The site on the bacterial pilus assembly protein HicB poses a mixed chemical problem. A tryptophan and several aliphatic side chains lie among acidic residues, next to a strand with backbone groups available for hydrogen bonding. A binder has to cover the greasy surface while giving the polar groups partners or leaving them access to water.

Target sequence: MKDSARYLKIVEWSEDDQCFIGQCPGLIGPCCHGDDETQVYAELCQIVEEWLDILKRDQQPLPPPLRTGICRQNSARP

Starting antibody Fv: VH: QVQLVQSGAEVKKPGASVKVSCKAFGYNFTDRIIHWVRQAPGQGLEWVGWIKPDKGEERYAQKFQGRVTMTRDTSISTAYMELSRLRSDDTAVYYCARGASASYVIIASWGQGTMVTVSS VL: DIQMTQSPSSVSASVGDRVTIACQASQYIETFLNWYQQRPGKAPQLLIYAFYFRRSGVPSRFSGSGSGTDFTLTINSLQPEDFATYYCQQASIKPSTFGGGTKLEIK

Co-folded model of the target and the binder:
Amino acid sequence: MKDSARYLKIVEWSEDDQCFIGQCPGLIGPCCHGDDETQVYAELCQIVEEWLDILKRDQQPLPPPLRTGICRQNSARP
Amino acid sequence: QVQLVQSGAEVKKPGASVKVSCKAFGYNFTDRIIHWVRQAPGQGLEWVGWIKPDKGEERYAQKFQGRVTMTRDTSISTAYMELSRLRSDDTAVYYCARGASASYVIIASWGQGTMVTVSS
Amino acid sequence: DIQMTQSPSSVSASVGDRVTIACQASQYIETFLNWYQQRPGKAPQLLIYAFYFRRSGVPSRFSGSGSGTDFTLTINSLQPEDFATYYCQQASIKPSTFGGGTKLEIK
């Protein structure tokens, strides 16, 4: 599993910009956009992977990813 | 190893157009956005726009809307910026620059610049 | 468009001094406020990206900080090679803009 997969990625419609915007809260803010939601998500995945490589290359600390337990706690259930 | 090589200096009269080229070396040309930034003599940096070389999508600063066109030829890894209806305050060095990633958010590698002089 | 106001427009300082350069945005900037150094006759070079991160090869005497609309570049213990012009730049979905620049001159 790539390290980039551990980071929460969000694609949402922006009324102000009239397009979908991709971002990765806690790591990078808005960094891509477009009219095709799934294409924006694919770009965002690539950008986050590249961003981590840039930070590693520059010997910068990586921000911790969001807790993976959120998905388990979000179970409606049981 | 990444290198952007721009076309030579140009002298133009007011009302003419100029087309500056930017040939990319050392990376896959369609993987990174190309920005264009200009600098008038003794002045600061001014962002003109960017082009995504993959599909040719572009974005321009409002000031240049209607006068600038950014294109590319992926077969020769070259980006172009054309500015029309030139006036004396368009005299500047025009830089092309490559993004650090597929995103437009960081400009990393810069070309050597192309001086465009507009004089009557 | 987002306006970037950079101050001071110039500063005179001596080798060994500490200098702080400010950049203020007209709107909130989430992440991408970048800093560039331009030596006379040369193309700009990236120093700091995402307001905080130093590019590889940039000396530790350069640091960036800030958030939202207010950002700073600090240079501790100035060296002769640091006398240059510095620009901030915001990058977002909106058209990118640069600050007006700060010329750092030797006193």
């Amino acid at each position: 599993m790539k390290d980039s997969a551990r980071y929460l990625k969000i694609v949402e419609w922006s009324e102000d910009d009239q397009c979908f915007i991709g971002q990765c809260p806690g790591l990078i803010g808005p960094c891509c956009h477009g009219d095709d939601e799934t294409q924006v998500y694919a770009e965002l995945c690539q950008i986050v992977e590249e961003w981590l490589d840039i930070l590693k290359r520059d010997q910068q600390p990586l921000p911790p990813p969001l807790r993976t337990g959120i998905c388990r706690q979000n179970s409606a259930r049981p | 190893q990444v290198q952007l090589v721009q076309s030579g200096a140009e002298v133009k009269k007011p009302g003419a157009s100029v087309k500056v080229s930017c040939k990319a070396f050392g990376y896959n040309f369609t993987d990174r956005i190309i920005h264009w930034v200009r600098q008038a003599p003794g002045q600061g940096l001014e962002w003109v726009g960017w082009i995504k070389p993959d599909k040719g999508e572009e974005r321009y600063a409002q000031k240049f809307q209607g006068r600038v066109t950014m294109t590319r030829d992926t077969s020769i890894s070259t980006a172009y910026m054309e500015l029309s209806r030139l006036r004396s305050d368009d005299t500047a060095v025009y830089y092309c620059a490559r993004g650090a990633s597929a995103s437009y958010v960081i400009i990393a590698s810069w070309g050597q610049g192309t001086m465009v002089t507009v004089s009557s | 468009d987002i306006q970037m106001t950079q101050s001071p427009s110039s500063v005179s300082a001596s080798v060994g001094d500490r200098v702080t350069i400010a950049c203020q945005a007209s709107q909130y900037i989430e992440t991408f406020l970048n800093w560039y150094q331009q030596r006379p006759g040369k193309a700009p070079q990236l120093l700091i990206y995402a307001f905080y991160f130093r590019r590889s090869g940039v000396p530790s005497r350069f640091s960036g900080s800030g958030s939202g609309t207010d950002f700073t570049l600090t240079i501790n213990s100035l060296q002769p090679e640091d006398f240059a012009t510095y620009y901030c730049q915001q990058a977002s979905i909106k058209p990118s803009t640069f600050g007006g620049g700060t010329k750092l001159e030797i006193k």

Both the structures and the effects on binding are computed estimates that no experiment has tested. H: and L: mark the binder's heavy and light chains, and residues without a prefix belong to the target. Numbering runs sequentially along each chain and follows no antibody scheme. Each round edits the baseline, meaning the best design so far.

## Round 1: CDR-L1 and CDR-L2

When it comes to L:Thr31His and L:Arg54Thr, predicted binding stays about where it was. L:His31 keeps the hydrogen bond that threonine makes to the Gly29 backbone. Position L:54 bonds to Gln60 through its own backbone, which may explain why it tolerates a different side chain. L:Arg55 gains a salt bridge to Asp58 without evident net benefit, and the starting design remains the baseline.

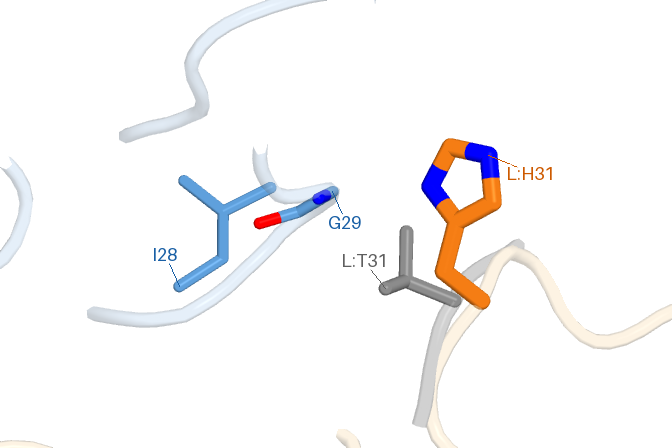
L:Thr31His beside Ile28 and Gly29, with the old side chain in gray, the new one in orange and target residues in blue. In every panel, a dashed line is a polar contact in that particular model; the discussion ignores those that don't recur across predictions.

## Round 2: Threonines in CDR-H3

Consider H:Ser101Thr with H:Ala102Thr. The pair is predicted to help binding. H:Thr101 rests against Glu50 as the serine does. H:Thr102 keeps its backbone hydrogen bond to Glu50, and its side chain now also packs against that glutamate and hydrogen-bonds to it. A hydroxyl suits a carboxylate, so this is a plausible source of the gain, though the edits are not tested separately. Both enter the baseline.

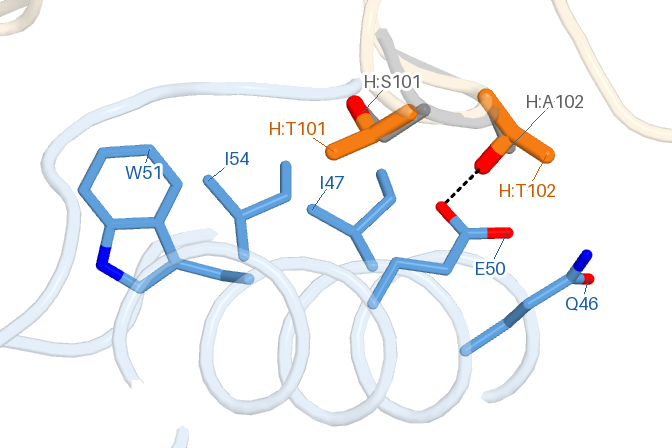
H:Ser101Thr and H:Ala102Thr with Gln46, Ile47, Glu50, Trp51 and Ile54.

## Round 3: CDR-H3 and the light framework

The binder is changed by H:Ser103Asn and L:Tyr49Lys. What follows is a large predicted impairment of binding. In the baseline, H:Ser103 hydrogen-bonds to the Cys31 backbone and fits against Cys31 and Ile47. L:Tyr49 covers Trp51, Ile54 and Asp58, hydrogen-bonding to the aspartate. The variant has no reliable bound structure, so crowding by asparagine and loss of the aromatic cover are only inferences. Neither edit is kept.

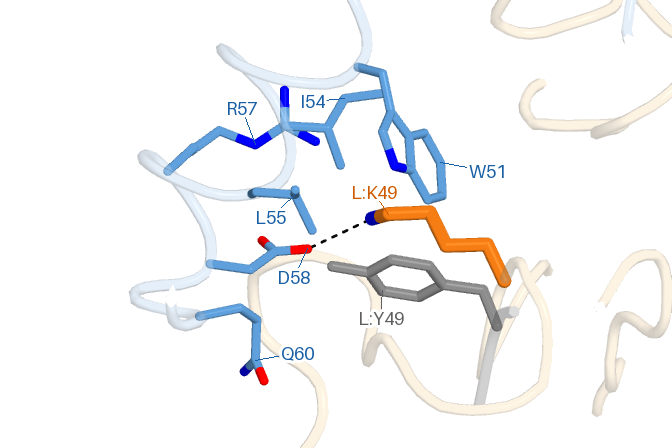
L:Tyr49Lys among Trp51, Ile54, Leu55 and Asp58.

## Round 4: CDR-L2 and CDR-L3

With L:Ala50Met and L:Lys94Glu, predicted binding gets far worse. The small L:Ala50 sits against Trp51, and L:Lys94 forms a salt bridge with Asp17. The edited binder cannot be placed with confidence. Methionine may be too long for the space, and glutamate would turn an attraction into a repulsion. The baseline stands.

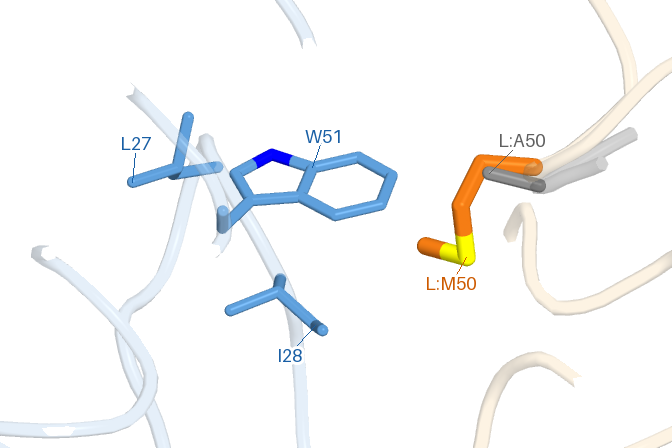
L:Ala50Met near Leu27, Ile28 and Trp51.

## Round 5: The middle of CDR-H3

Take H:Ser103Arg with H:Tyr104Leu. Together they are predicted to hurt binding badly. In the baseline, H:Tyr104 lies along Cys31, Cys32 and His33 and hydrogen-bonds to the histidine. After the edits the binder shifts, and H:Leu104 meets Ile47 and Trp51 instead. H:Arg103 gives up the Cys31 backbone bond, lies against Glu43, Gln46 and Ile47, and forms a salt bridge with Glu50.

Meanwhile H:Arg32 loses its own bridge to Glu50, H:Thr101 moves from Glu50 to Ile54, and H:Val105 leaves Cys31. The new contacts apparently cannot replace the loop's hold on the strand, and the edits are dropped.

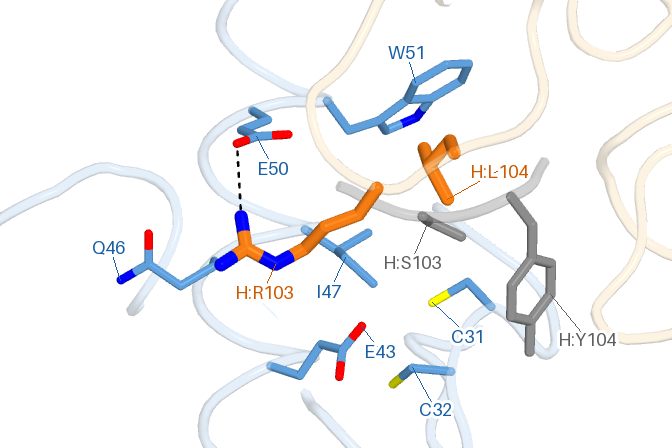
H:Ser103Arg and H:Tyr104Leu with Cys31, Cys32, Glu43, Ile47, Glu50 and Trp51.

## Round 6: Aliphatic residues near Cys31

H:Ser103Leu and H:Val105Ile go in together, and the computed result is severely impaired binding. Both original residues touch Cys31, and no dependable pose emerges for their replacements. Leucine has no hydroxyl to offer the target backbone, and both edits add bulk where room may be scarce. Neither carries forward.

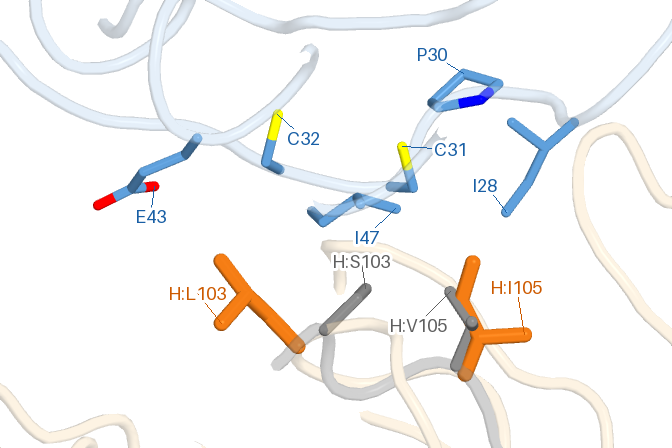
H:Ser103Leu and H:Val105Ile around Pro30, Cys31, Cys32 and Ile47.

## Round 7: CDR-H3 and CDR-L3

As for H:Ser103Lys and L:Ile93Tyr, modeled binding becomes much weaker. In the baseline, L:Ile93 nestles against Asp17, Ile21 and His33, while H:Ser103 holds the Cys31 backbone. The new contacts are too uncertain to describe. Lysine might seem suited to an acidic target, but either it or the tyrosine could overfill its position. The baseline is unchanged.

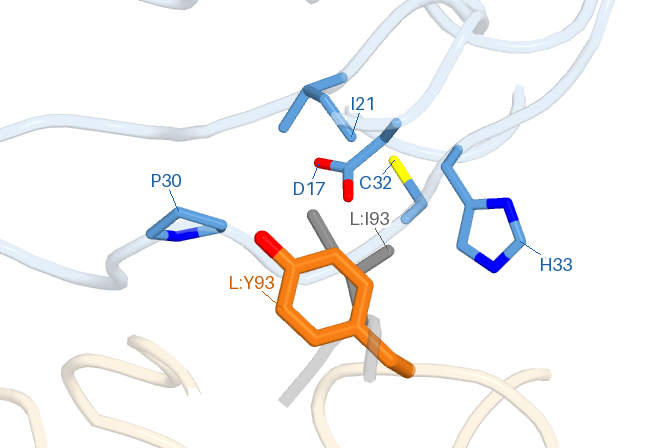
L:Ile93Tyr beside Asp17, Ile21, Pro30 and His33.

## Round 8: CDR-H3 and CDR-L2

Next come H:Tyr104Val and L:Arg55His. They are expected to hurt binding greatly. L:Arg55 only grazes Asp58, whereas H:Tyr104 spans the strand from Cys31 to His33. Valine lacks both the reach and the hydroxyl of tyrosine, making it the likelier cause, although there is no trustworthy complex to check this against. Both edits are set aside.

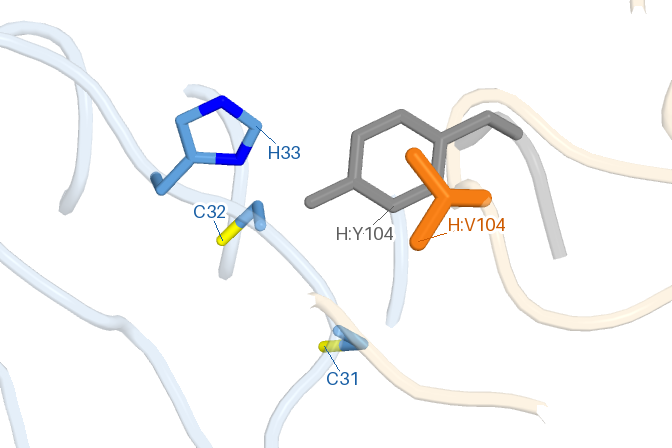
H:Tyr104Val with Cys31, Cys32 and His33.

## Round 9: Around Asp58

The binder receives L:Tyr49Glu and L:Ser56Met, and a steep fall in predicted binding follows. Both original residues touch and hydrogen-bond to Asp58, the serine through its backbone. The variant's position on the target is unresolved. Methionine could in principle keep a backbone bond, but glutamate would bring negative charge toward Asp58 and remove the ring from Trp51 and Ile54. The pair is discarded.

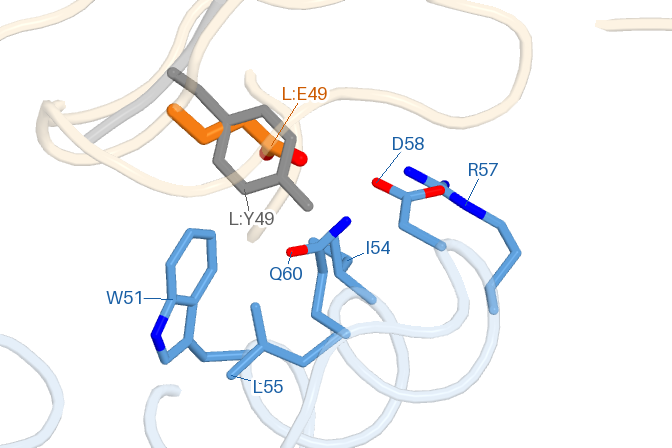
L:Tyr49Glu among Trp51, Ile54, Arg57 and Asp58.

## Round 10: Asparagines near His33

When it comes to H:Tyr104Asn and L:Ile93Asn, computed binding gets far worse. The tyrosine and isoleucine both pack against His33, and the variant does not settle into a convincing pose. Short, polar amides probably cover this part of the target poorly. The baseline stays as it is.

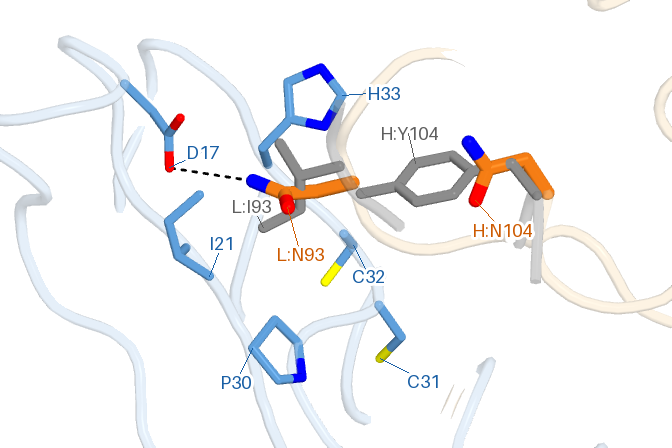
H:Tyr104Asn and L:Ile93Asn with Asp17, Ile21, Cys31, Cys32 and His33.

## Round 11: Neighbors in CDR-L3

Consider L:Ile93Ser with L:Lys94Arg. This pair is predicted to hurt binding. L:Ser93 still touches His33 but loses the isoleucine's contacts with Asp17 and Ile21, while L:Arg94 preserves the salt bridge to Asp17. The lost packing is therefore the more likely cause. The variant is not adopted.

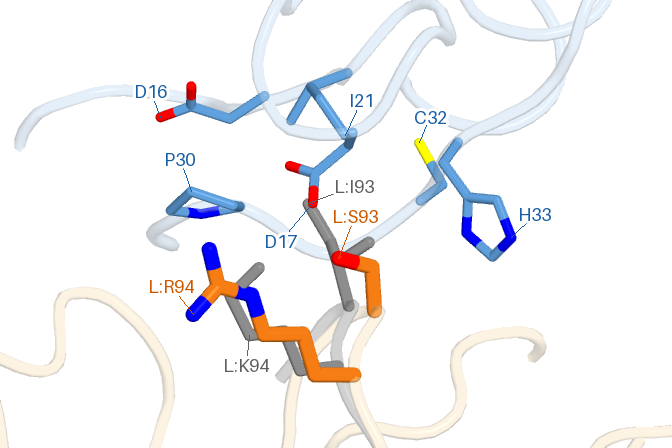
L:Ile93Ser and L:Lys94Arg near Asp16, Asp17, Ile21 and His33.

## Round 12: Near Gln60 and Asp17

The binder is changed by L:Phe53Leu and, again, L:Lys94Arg. What follows is a predicted enhancement of binding. Where phenylalanine touches Leu55 and Gln60, L:Leu53 touches Trp51 and Gln60. L:Arg94 maintains the Asp17 salt bridge. Elsewhere, H:Trp50 gains contact with His33, and L:Thr31 trades packing against Pro30 for a hydrogen bond to its backbone.

Since the arginine appears in both a loss and a gain, its partner edits probably set the direction, but its own contribution is unknown. Both edits join the baseline.

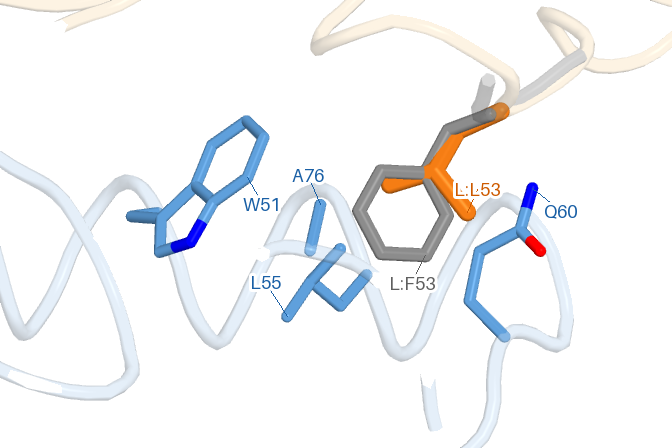
L:Phe53Leu with Trp51, Leu55 and Gln60.

## Round 13: CDR-H1 and CDR-L2

With H:Arg32Gly and L:Leu53Ile, predicted binding drops sharply. Glycine removes the side chain that forms a salt bridge with Glu50 and may also loosen CDR-H1. Isoleucine branches closer to the backbone than leucine and may fit differently against Trp51 and Gln60. No credible pose is available to weigh these explanations, and neither edit is retained.

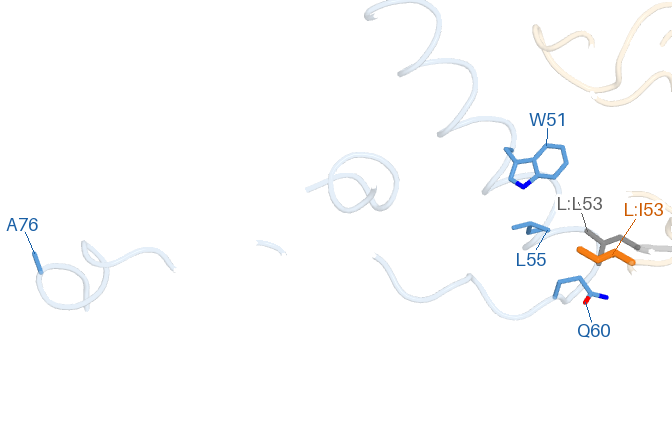
L:Leu53Ile beside Trp51, Leu55 and Gln60.

## Round 14: Tyrosine placement in CDR-H3

Take H:Thr102Tyr with H:Tyr104Ser. They do great harm to modeled binding. In the current baseline, H:Thr102 touches Gln46 and hydrogen-bonds to Glu50, while H:Tyr104 bonds to His33 and the Cys32 backbone. The variant's binding mode is uncertain. Each position keeps a hydroxyl but holds it at a very different distance from the backbone, which suggests that size and reach matter here. The edits are dropped.

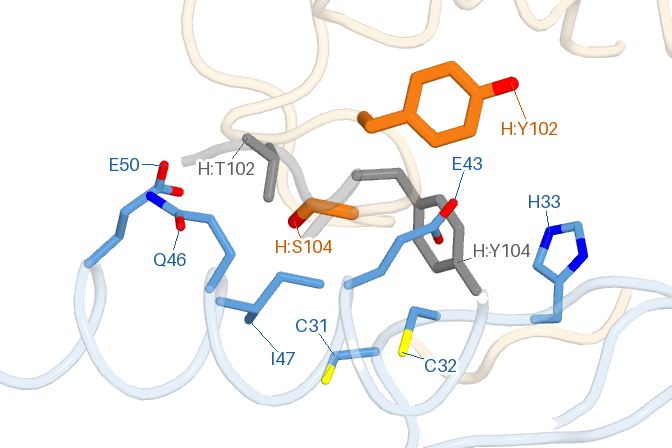
H:Thr102Tyr and H:Tyr104Ser with Cys31, Cys32, His33, Gln46 and Glu50.

## Round 15: An amide and a methionine

H:Ser103Asn returns, now with L:Tyr52Met, and the prediction is a major impairment of binding. L:Tyr52 has no lasting contact with the target, and the variant cannot be reliably positioned. Suspicion falls on losing the serine's fit against Cys31 and Ile47, since every larger residue tried there accompanies a large loss, though always alongside another edit. The baseline holds.

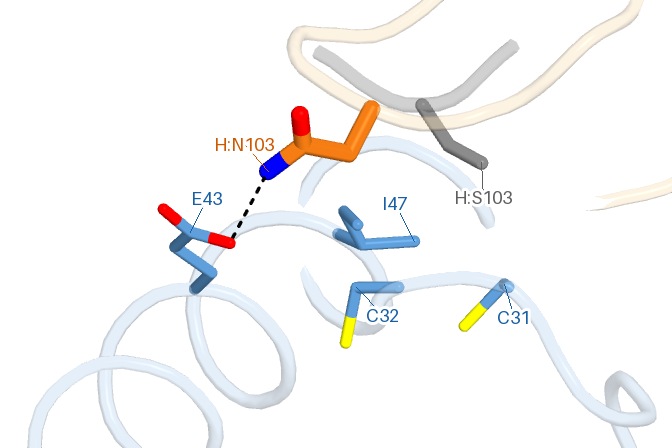
H:Ser103Asn among Cys31, Cys32, Glu43 and Ile47.

## Round 16: A serine and an isoleucine

As for H:Ile106Ser and L:Tyr52Ile, binding is computed to get much worse. H:Ile106 leans on Trp51, whereas serine makes no persistent contact. Neither residue at L:52 engages the target steadily. The losses also spread: L:Leu53 leaves Trp51, L:Ile93 leaves Asp17, and L:Thr31 loses its bond to Pro30. A hydrophobic residue at H:106 may thus help seat the light chain too. Neither edit is kept.

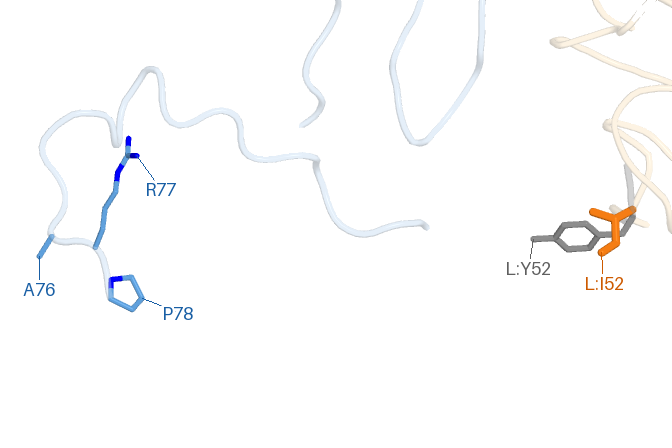
L:Tyr52Ile with Ala76, Arg77 and Pro78.

## Round 17: Near Glu50 and Trp51

Consider H:Thr102Ser with H:Ile106Leu. The pair is predicted to help binding. H:Ser102 gives up threonine's packing against Gln46 and Glu50 but keeps the backbone and side-chain hydrogen bonds to Glu50. H:Leu106 stays against Trp51, which gains contact with H:Thr101 and loses it with L:Leu53. These small exchanges do not clearly explain the gain. Both edits are carried forward.

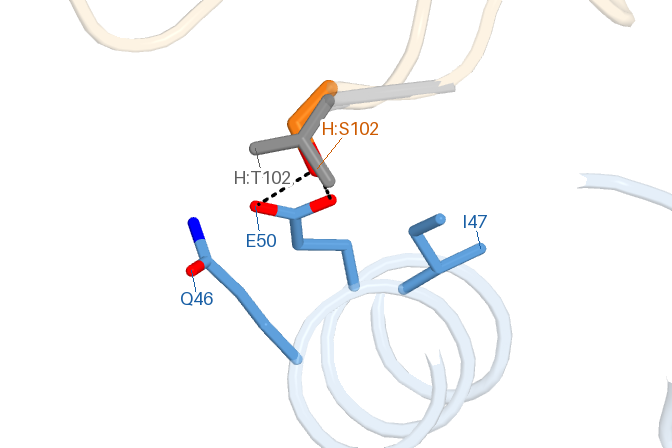
H:Thr102Ser beside Gln46, Ile47 and Glu50.

## The resulting design

The round 17 design is the best overall. It differs from the start by H:Ser101Thr, H:Ala102Ser, H:Ile106Leu, L:Phe53Leu and L:Lys94Arg. Its predicted binding is far better than the starting design's, and confidence in its modeled interface is moderate.

Final sequence: VH: QVQLVQSGAEVKKPGASVKVSCKAFGYNFTDRIIHWVRQAPGQGLEWVGWIKPDKGEERYAQKFQGRVTMTRDTSISTAYMELSRLRSDDTAVYYCARGATSSYVLIASWGQGTMVTVSS VL: DIQMTQSPSSVSASVGDRVTIACQASQYIETFLNWYQQRPGKAPQLLIYAFYLRRSGVPSRFSGSGSGTDFTLTINSLQPEDFATYYCQQASIRPSTFGGGTKLEIK

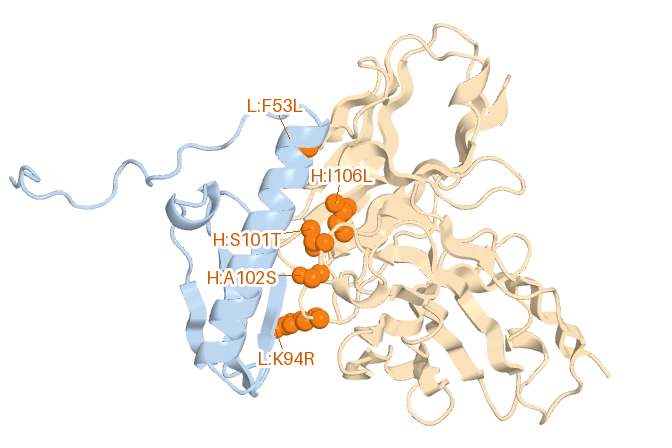
The whole final complex, with the target in pale blue, the binder in pale orange and side chains that differ from the start as orange spheres.

## What HicB wants from a binder

Because the edits come in pairs, preferences at single positions are inferences. The predictions favor a CDR-H3 that holds both the Cys31 to His33 strand and the helix bearing Glu50. That means a small serine at H:103 for the Cys31 backbone, tyrosine at H:104 along the strand, and a short hydroxyl side chain at H:102 for Glu50, with H:Arg32 supplying the opposite charge.

Around Trp51 they favor hydrophobic cover from leucine or isoleucine at H:106, a small L:Ala50, and L:Tyr49, whose hydroxyl also suits Asp58. Leucine at L:53, beside Gln60, features in the best designs. Near Asp17, the preferred arrangement is isoleucine at L:93 and a positive charge at L:94.

The predictions argue against enlarging H:103, replacing the ring at H:104, putting small polar residues at H:106 or L:93, and placing acids opposite Asp17 or Asp58. They favor modest changes of shape and hydrogen bonding that leave these anchors in place.